# A nanobody against a Lactobacillaceae DUF5049 protein

The nanobody covered a compact patch on a DUF5049 domain-containing protein from Lactobacillaceae: the end of a helix, the loop that follows it, and the edge of another helix. Charged side chains lay there beside hydrophobic ones and accessible backbone. All structures and binding effects described here were predicted by computer, and none was measured.

Target sequence: MNKLHKEVEELGKLRLEILQIRDTGETNMFDTKEVERLAYYYNCHRLVNLLHENPSMYLKFIMTGWFY

Starting nanobody: QVQLVESGGGSVQAGGSLRLSCAASGSTSGIRRLGWFRQAPGKEREGVAALLTSTRSTYYANSVKGRFTVSLDNAKNTVYLQMNSLKPEDTALYYCAATENPWVASKDPNAYTYWGQGTQVTVSA

Backbone model:
Amino acid sequence: MNKLHKEVEELGKLRLEILQIRDTGETNMFDTKEVERLAYYYNCHRLVNLLHENPSMYLKFIMTGWFY
Amino acid sequence: QVQLVESGGGSVQAGGSLRLSCAASGSTSGIRRLGWFRQAPGKEREGVAALLTSTRSTYYANSVKGRFTVSLDNAKNTVYLQMNSLKPEDTALYYCAATENPWVASKDPNAYTYWGQGTQVTVSA
């Protein structure tokens, strides 16, 4: 398993965390402060880190389905 | 356009059960979230329960968790609300609603595009 394969795997896990929060129906997914609060509550640590380190990447995923 | 028609409302004593139905017709393939709202006289419309059509993930208001169950029959394009252990405070006009946007909050009535006419639920003590 190479480094690229591990990176793709981690992005897949991050996607699942985002969709987990969406599936709760508790917040508008563009309200990043509420998404962060819920991510803490549901232990979605990858999503918390994404929102802190690169919120533009999060918003791109919400708008396009892609992180890049 | 999507049309939503509710049925199954009525009067029941506290502790009783009712099942609401919402038949969806028209251009329904784009619907991503179906929800139930209620409004009692003098109160704001509140989200009760909702369902994401792709995953069947559900949302419930805290006041109804454990008592109400939302479900979808794709073959009939019909969403149901099973209401058990009914209380007088559940008395309200119940609305079915739909949206094509899966990124919204399930409880936000402003996020829903299509609405039914409502069906009355009355729970006596």
């Amino acid at each position: 398993m190479n480094k690229l394969h591990k990176e793709v795997e981690e992005l897949g896990k991050l996607r699942l965390e985002i969709l987990q929060i969406r599936d709760t129906g508790e917040t508008n997914m563009f309200d990043t402060k509420e998404v962060e609060r819920l991510a803490y509550y549901y232990n979605c640590h990858r999503l918390v880190n994404l929102l802190h380190e690169n919120p533009s990447m999060y918003l791109k995923f919400i708008m396009t389905g892609w992180f890049y | 356009q999507v049309q939503l028609v509710e049925s199954g409302g009525g009067s029941v004593q506290a502790g009783g059960s009712l099942r609401l139905s919402c038949a969806a017709s028209g251009s329904t393939s784009g619907i991503r979230r179906l929800g139930w709202f209620r409004q009692a006289p003098g109160k704001e419309r509140e989200g009760v329960a909702a369902l994401l059509t792709s995953t069947r993930s559900t949302y419930y208001a805290n006041s109804v968790k454990g008592r109400f169950t939302v479900s979808l029959d794709n073959a009939k394009n019909t969403v149901y609300l099973q209401m058990n252990s009914l209380k007088p405070e559940d008395t309200a006009l119940y609305y079915c609603a739909a949206t094509e946007n899966p990124w919204v909050a399930s409880k936000d009535p402003n996020a829903y595009t299509y609405w039914g006419q409502g069906t009355q639920v009355t729970v006596s003590a």

Residues are numbered sequentially along each chain, without an antibody numbering scheme, and every substitution is in the nanobody. At the start, CDR1 reached target Arg22, CDR2 met target Asp23 and Glu26, and CDR3 lay along the target loop from Gly25 to Met29. Each trial was built on, and compared with, the working design, meaning the best one up to that point.

## CDR3 and the target loop

Trial 1, p.Pro102Val + p.Ser106Gly, gave much lower predicted affinity. Pro102 had grazed target Arg22, while Ser106 had rested on target Gly25 with a hydrogen bond between their backbones. The variant could not be placed reliably. Losing proline and gaining glycine may both have loosened CDR3.

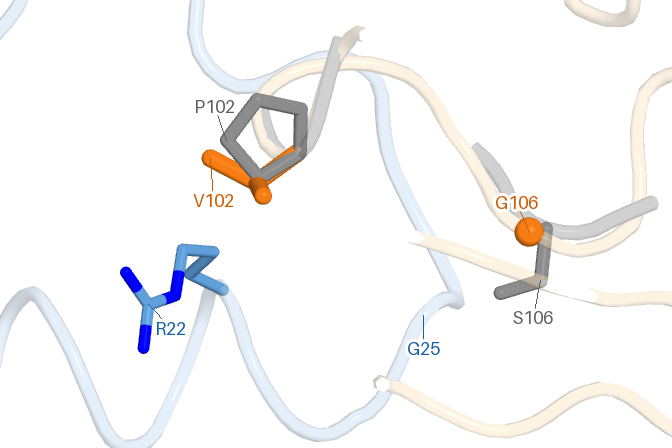
Substitutions p.Ser106Gly and p.Pro102Val near target Arg22 and Gly25, with old side chains gray, new ones orange and target residues blue. Only one of the repeated predictions is pictured each time, with dashes for its possible hydrogen bonds; the text follows the consensus of the predictions, so the two can differ.

In trial 2, p.Trp103Arg cut predicted affinity sharply. The tryptophan had packed against target Leu19, Arg22, Met29 and Ile62, and its backbone had bonded to that of Met29. With arginine, no dependable binding pose emerged. A flexible cation was probably a poor replacement for a broad ring on this largely hydrophobic surface beside Arg22.

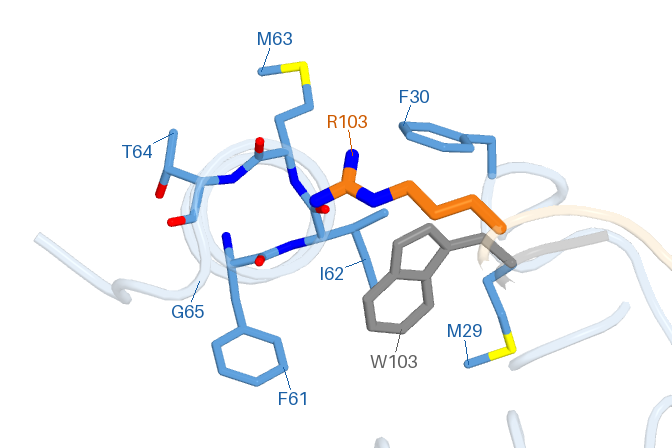
Substitution p.Trp103Arg, laid onto the earlier design's pose, with target Met29, Phe30, Phe61 and Ile62.

Trial 3 combined p.Tyr59Arg + p.Ser106Lys, and predicted affinity fell far. Tyr59 in CDR2 had leaned on target Glu26, so arginine could in principle have paired with that acid, but the complex became uncertain. Lysine may have been too long for serine's place against target Gly25.

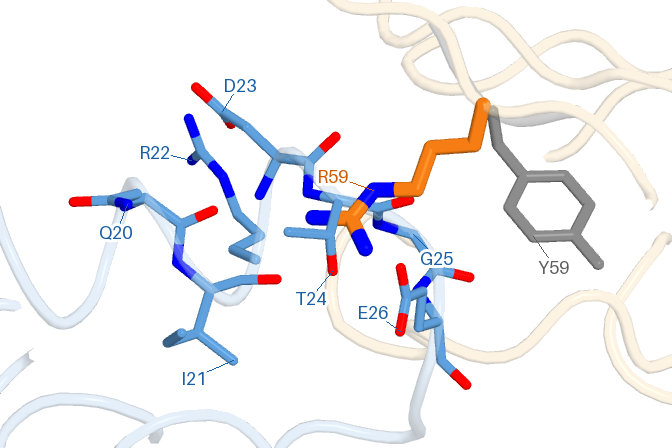
Substitution p.Tyr59Arg, laid onto the earlier design's pose, with target residues Gln20 to Glu26.

With p.Pro102Asp + p.Val104His, trial 4 also had far lower predicted affinity. Pro102 had only brushed target Arg22, and Val104 had skimmed target Gly25, Thr27 and Asn28. Aspartate offered a charge complementary to Arg22, but without a trustworthy pose, neither substitution could be singled out.

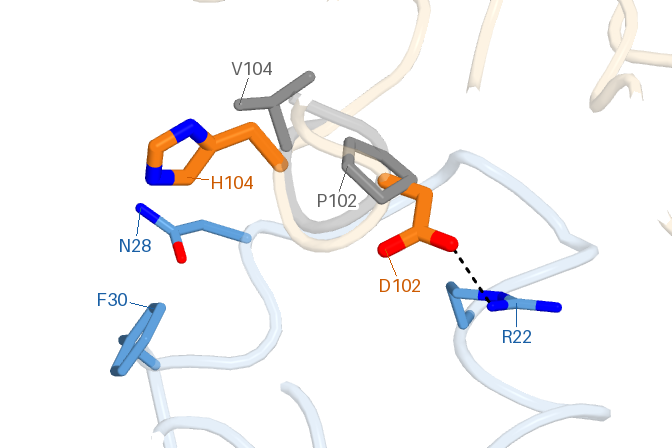
Substitutions p.Val104His and p.Pro102Asp with target Arg22, Asn28 and Phe30.

## CDR2 and the end of the helix

Predicted affinity was much lower for p.Thr55Phe + p.Thr58Arg in trial 5. Both threonines had made slight contact, Thr55 with target Arg22 and Asp23, and Thr58 with Asp23 and Thr24. The variant found no convincing position, perhaps because larger side chains crowded this end of the helix.

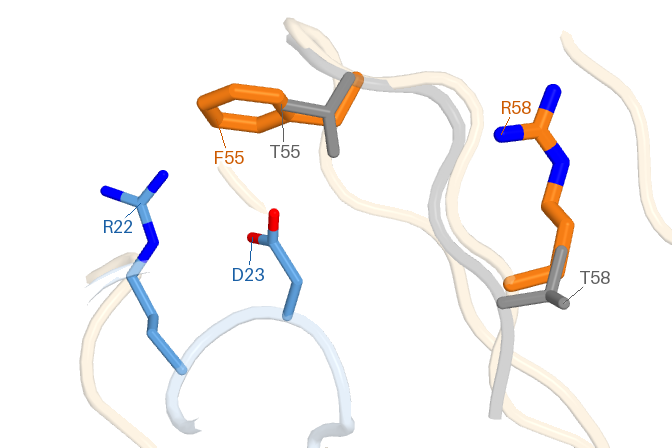
Substitutions p.Thr55Phe and p.Thr58Arg beside target Arg22 and Asp23.

Trial 6, p.Leu52Arg + p.Ser57Leu + p.Tyr59Arg, brought another large drop in predicted affinity. Leucine could not replace the hydrogen bond from Ser57's hydroxyl to target Asp23. The arginines displaced the ring on target Glu26 and a leucine lightly touching target Arg22 and Asp23. How this variant would sit remained unresolved.

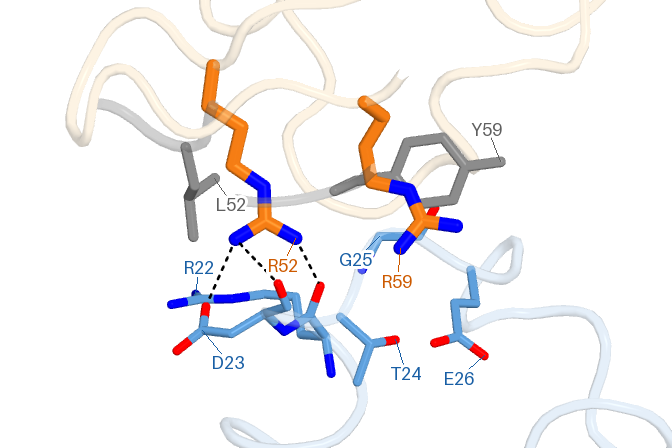
Substitutions p.Leu52Arg and p.Tyr59Arg with target residues Arg22 to Glu26.

For trial 7, p.Thr55Arg + p.Ser57Arg + p.Tyr59His, predicted affinity was lower. Arg55 formed a salt bridge with target Asp23 but came close to target Arg22, as did the nanobody's Arg33. Arg57 lay against Asp23 without serine's hydrogen bond, and His59 gave up target Glu26 for a glancing contact with Thr24. Repulsion and lost contacts plausibly outweighed the new bridge.

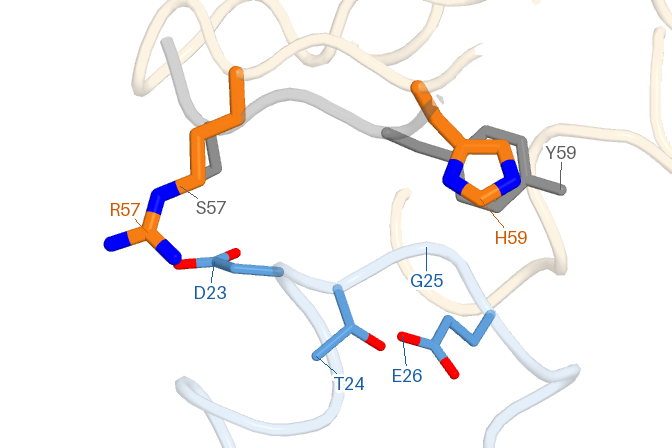
Substitutions p.Tyr59His and p.Ser57Arg with target Asp23, Thr24, Gly25 and Glu26.

## Around target Arg22 and Asp23

Trial 8 made p.Pro102Glu alone, and predicted affinity was higher. Where proline had hardly met target Arg22, glutamate packed along it and formed a salt bridge. Its extra reach over aspartate may have mattered, although the second substitution in trial 4 clouded that comparison. Glu102 entered the working design.

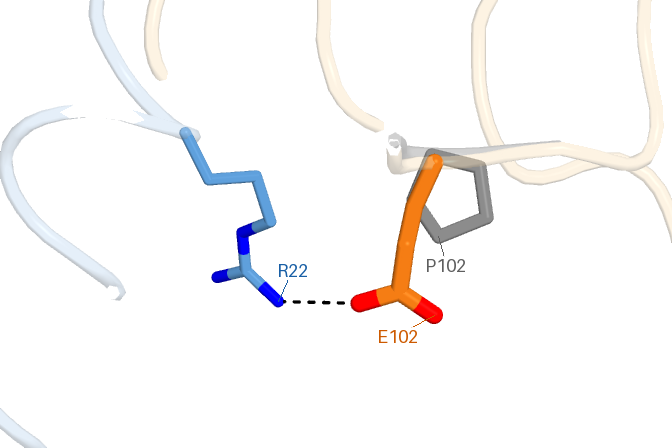
Substitution p.Pro102Glu beside target Arg22.

In trial 9, p.Ser57Thr + p.Lys107Arg raised predicted affinity, and both were carried forward. Thr57 touched target Asp23 less than serine had, and Arg107 lost lysine's faint contact with target Gly25. The gain may have been indirect: the nanobody's Tyr59 now settled against target Asp23 and Thr24 and hydrogen-bonded to the Asp23 backbone.

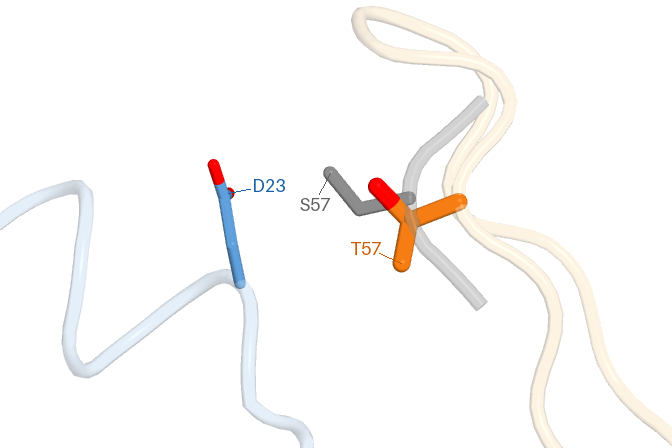
Substitution p.Ser57Thr beside target Asp23.

Trial 10, p.Arg33Asn + p.Ser54Tyr + p.Ser106Thr, lowered predicted affinity greatly. Asn33 lost arginine's hydrogen bond to the backbone of target Arg22. However, Tyr54 packed against and bonded to Arg22, which serine had merely grazed, and Thr106 kept serine's contacts with target Gly25. The contacts did not account for so large a fall.

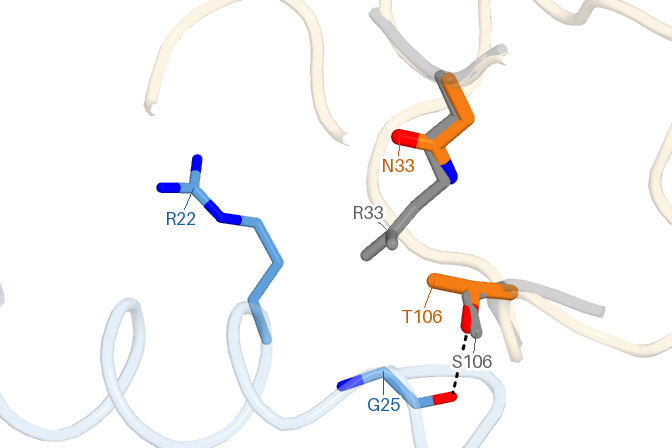
Substitutions p.Ser106Thr and p.Arg33Asn with target Arg22 and Gly25.

Predicted affinity rose in trial 11 with p.Arg33Lys + p.Ser54Asp + p.Thr57Ser, which became the working design. Asp54 made a salt bridge with target Arg22, and the restored Ser57 hydrogen-bonded to target Asp23. Elsewhere in the nanobody, Thr55 bonded to Asp23 and Arg107 to the backbone of target Glu26.

These gains apparently outweighed the loss of Tyr59's recent contacts and of the bond from position 33 to the Arg22 backbone, since Lys33 only brushed target Gly25. Credit could not be divided among the three substitutions.

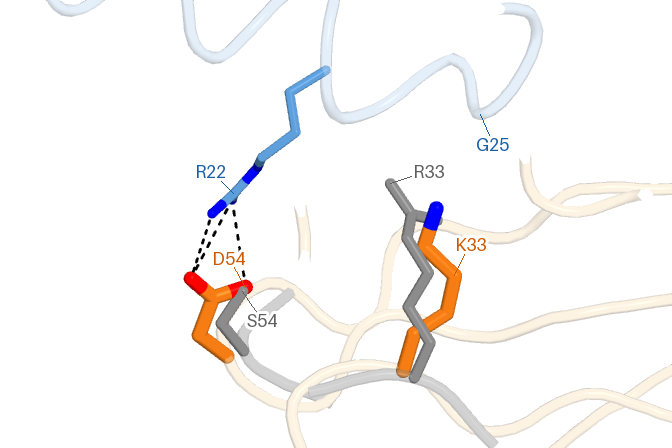
Substitutions p.Arg33Lys and p.Ser54Asp with target Arg22 and Gly25.

## The CDR3 side of the site

Trial 12 changed only p.Ser106Asn, and predicted affinity was much lower. Asparagine preserved the packing and backbone bond at target Gly25, but Thr55 lost its bond to target Asp23, and Arg107 its bond to target Glu26. The larger side chain may have nudged the whole nanobody out of position, consistent with the earlier losses involving lysine and threonine here.

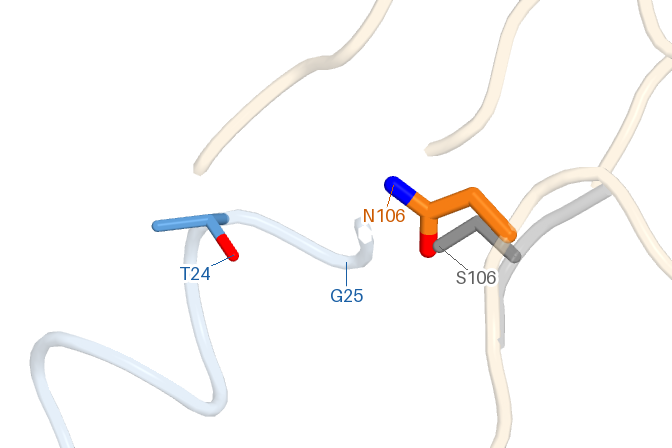
Substitution p.Ser106Asn beside target Thr24 and Gly25.

A steep fall in predicted affinity followed p.Asp54Lys + p.Glu102Gln in trial 13. Both salt bridges to target Arg22 disappeared, along with Thr55's bond to target Asp23. Lys54 made no lasting contact, while Gln102 still packed against Arg22 and hydrogen-bonded to it. This suggested that negative charge mattered beyond shape, though the two changes were not separated.

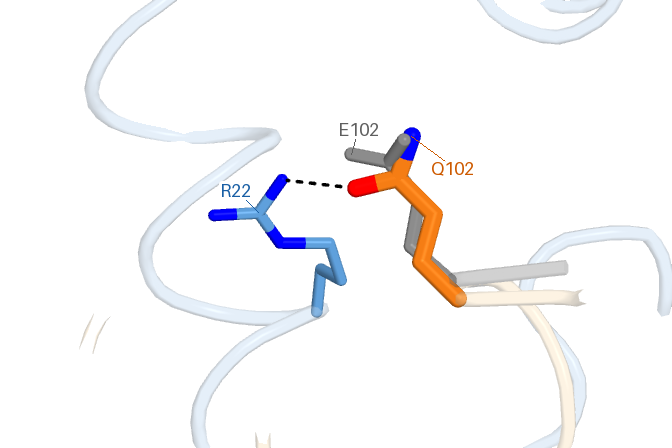
Substitution p.Glu102Gln beside target Arg22.

Trial 14, p.Glu102His + p.Trp103Met + p.Ser106His, left predicted affinity far lower. It removed an acid paired with target Arg22, enlarged the residue on target Gly25, and replaced the tryptophan, which by then also bonded to the backbone of target Ile62. No reliable pose remained. Methionine is hydrophobic, but probably could not cover what the ring had.

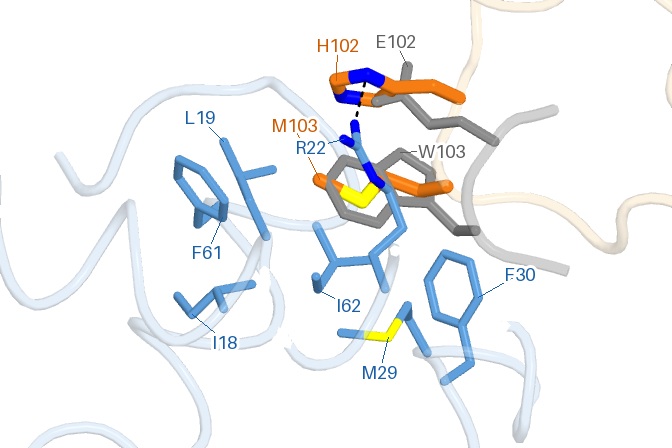
Substitutions p.Trp103Met and p.Glu102His with target Leu19, Arg22, Met29, Ile62 and their neighbors.

## The CDR2 side of the site

In trial 15, p.Ser57Thr + p.Thr58Ser reduced predicted affinity substantially. Thr57 kept serine's packing and hydrogen bond at target Asp23, but Ser58 lost threonine's light touch there, and Thr55's bond to Asp23 vanished. Because p.Ser57Thr had been part of the gain in trial 9, either its effect depended on its neighbors or the change at 58 was responsible.

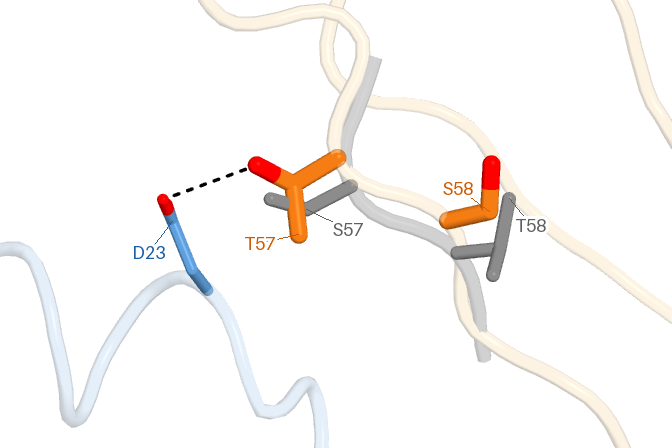
Substitutions p.Ser57Thr and p.Thr58Ser beside target Asp23.

Trial 16 introduced p.Thr55Gly, with much lower predicted affinity. Threonine's packing and hydrogen bond at target Asp23 were gone, and the rest of CDR2 rearranged its contacts. Leu52 left Asp23, Ser57 switched its bond to that residue's backbone, and Arg56 formed a salt bridge with it while approaching target Arg22. Thr55 therefore seemed to organize the loop as well as bind.

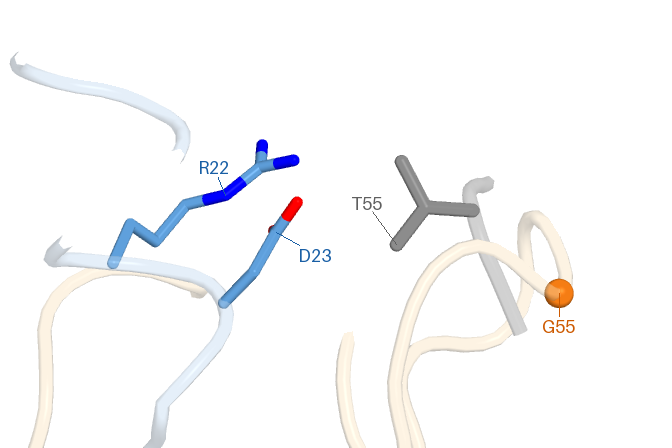
Substitution p.Thr55Gly with target Arg22 and Asp23.

Predicted affinity dropped heavily with p.Ser57Tyr + p.Ala105Ser in trial 17, and the pose became uncertain. Tyrosine may have been too bulky for Ser57's bonding position at target Asp23. In CDR3, serine added a polar group where Ala105's methyl had rested on target Thr27.

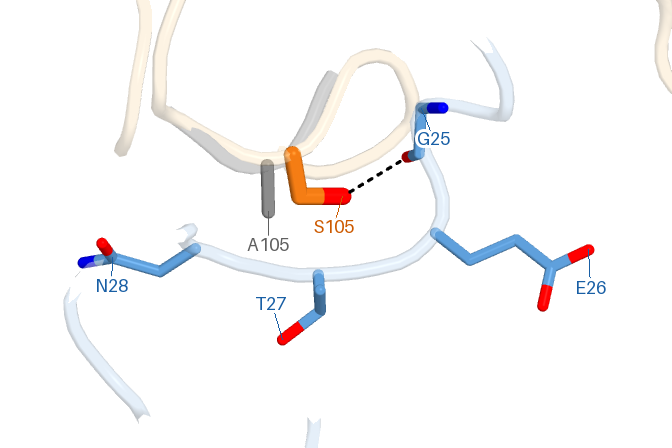
Substitution p.Ala105Ser with target Gly25, Glu26, Thr27 and Asn28.

Trial 18, p.Asp54Asn + p.Ser57Tyr + p.Ala105Ser, likewise had far lower predicted affinity than the working design and no credible placement. Asparagine lacked the charge behind Asp54's bridge to target Arg22, but the other two substitutions had already been damaging together, so its own cost was unclear.

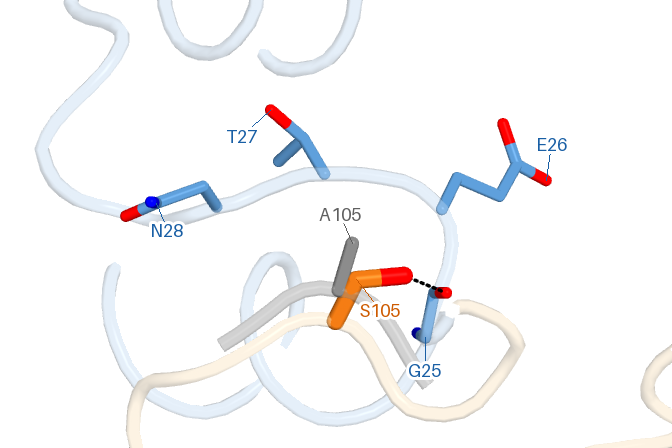
Substitution p.Ala105Ser in this triple variant, with target residues Gly25 to Asn28.

With p.Leu52Arg + p.Asp54Gln + p.Thr58Lys, trial 19 gave much lower predicted affinity. Arg52 kept leucine's packing on target Asp23 and added a salt bridge, but sat near target Arg22, which Gln54 no longer engaged. Lys58 only grazed Asp23, as threonine had. The hydrogen bonds from Thr55 and Ser57 to Asp23 were lost, as was Trp103's to target Ile62. As in trial 7, bridging Asp23 appeared to cost more than it returned.

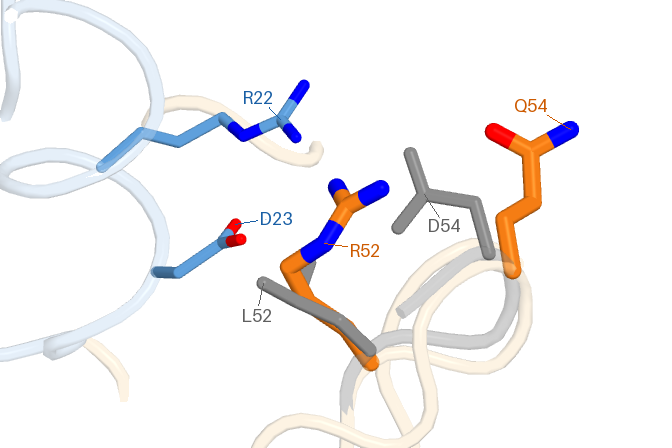
Substitutions p.Leu52Arg and p.Asp54Gln with target Arg22 and Asp23.

## The whole interface

The best design was the one from trial 11, differing from the start by p.Arg33Lys + p.Ser54Asp + p.Pro102Glu + p.Lys107Arg. Its predicted affinity was far higher than the starting nanobody's, and its interface was modelled with confidence.

Final nanobody: QVQLVESGGGSVQAGGSLRLSCAASGSTSGIRKLGWFRQAPGKEREGVAALLTDTRSTYYANSVKGRFTVSLDNAKNTVYLQMNSLKPEDTALYYCAATENEWVASRDPNAYTYWGQGTQVTVSA

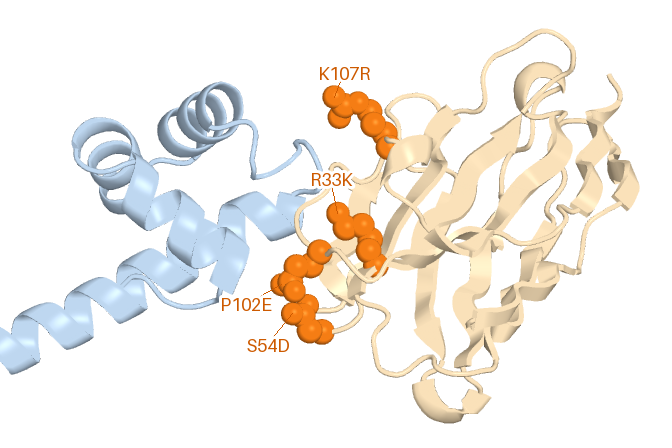
The whole final complex, with the target pale blue, the nanobody pale orange and side chains that differ from the start as orange spheres.

The predictions favored acids around target Arg22, with glutamate at nanobody position 102 the most clearly supported and aspartate at 54 alongside it. At target Asp23 they favored small hydroxyl side chains, Thr55 and Ser57, backed by Leu52. The surface formed by target Leu19, Arg22, Met29 and Ile62 suited the broad ring of Trp103. Along the target loop, the preferred arrangement put small residues close in, Ala105 on Thr27 and Ser106 on Gly25, with Tyr59 also on Gly25 and Arg107 bonding to the Glu26 backbone.

The predictions argued against replacing Trp103 or Ser106, stripping the side chain from Thr55, adding bulk at 55 or 57, and removing the acids. They also disfavored reaching for target Asp23 with arginine: each time such a salt bridge formed, positive charge ended up beside target Arg22 and predicted affinity was lower.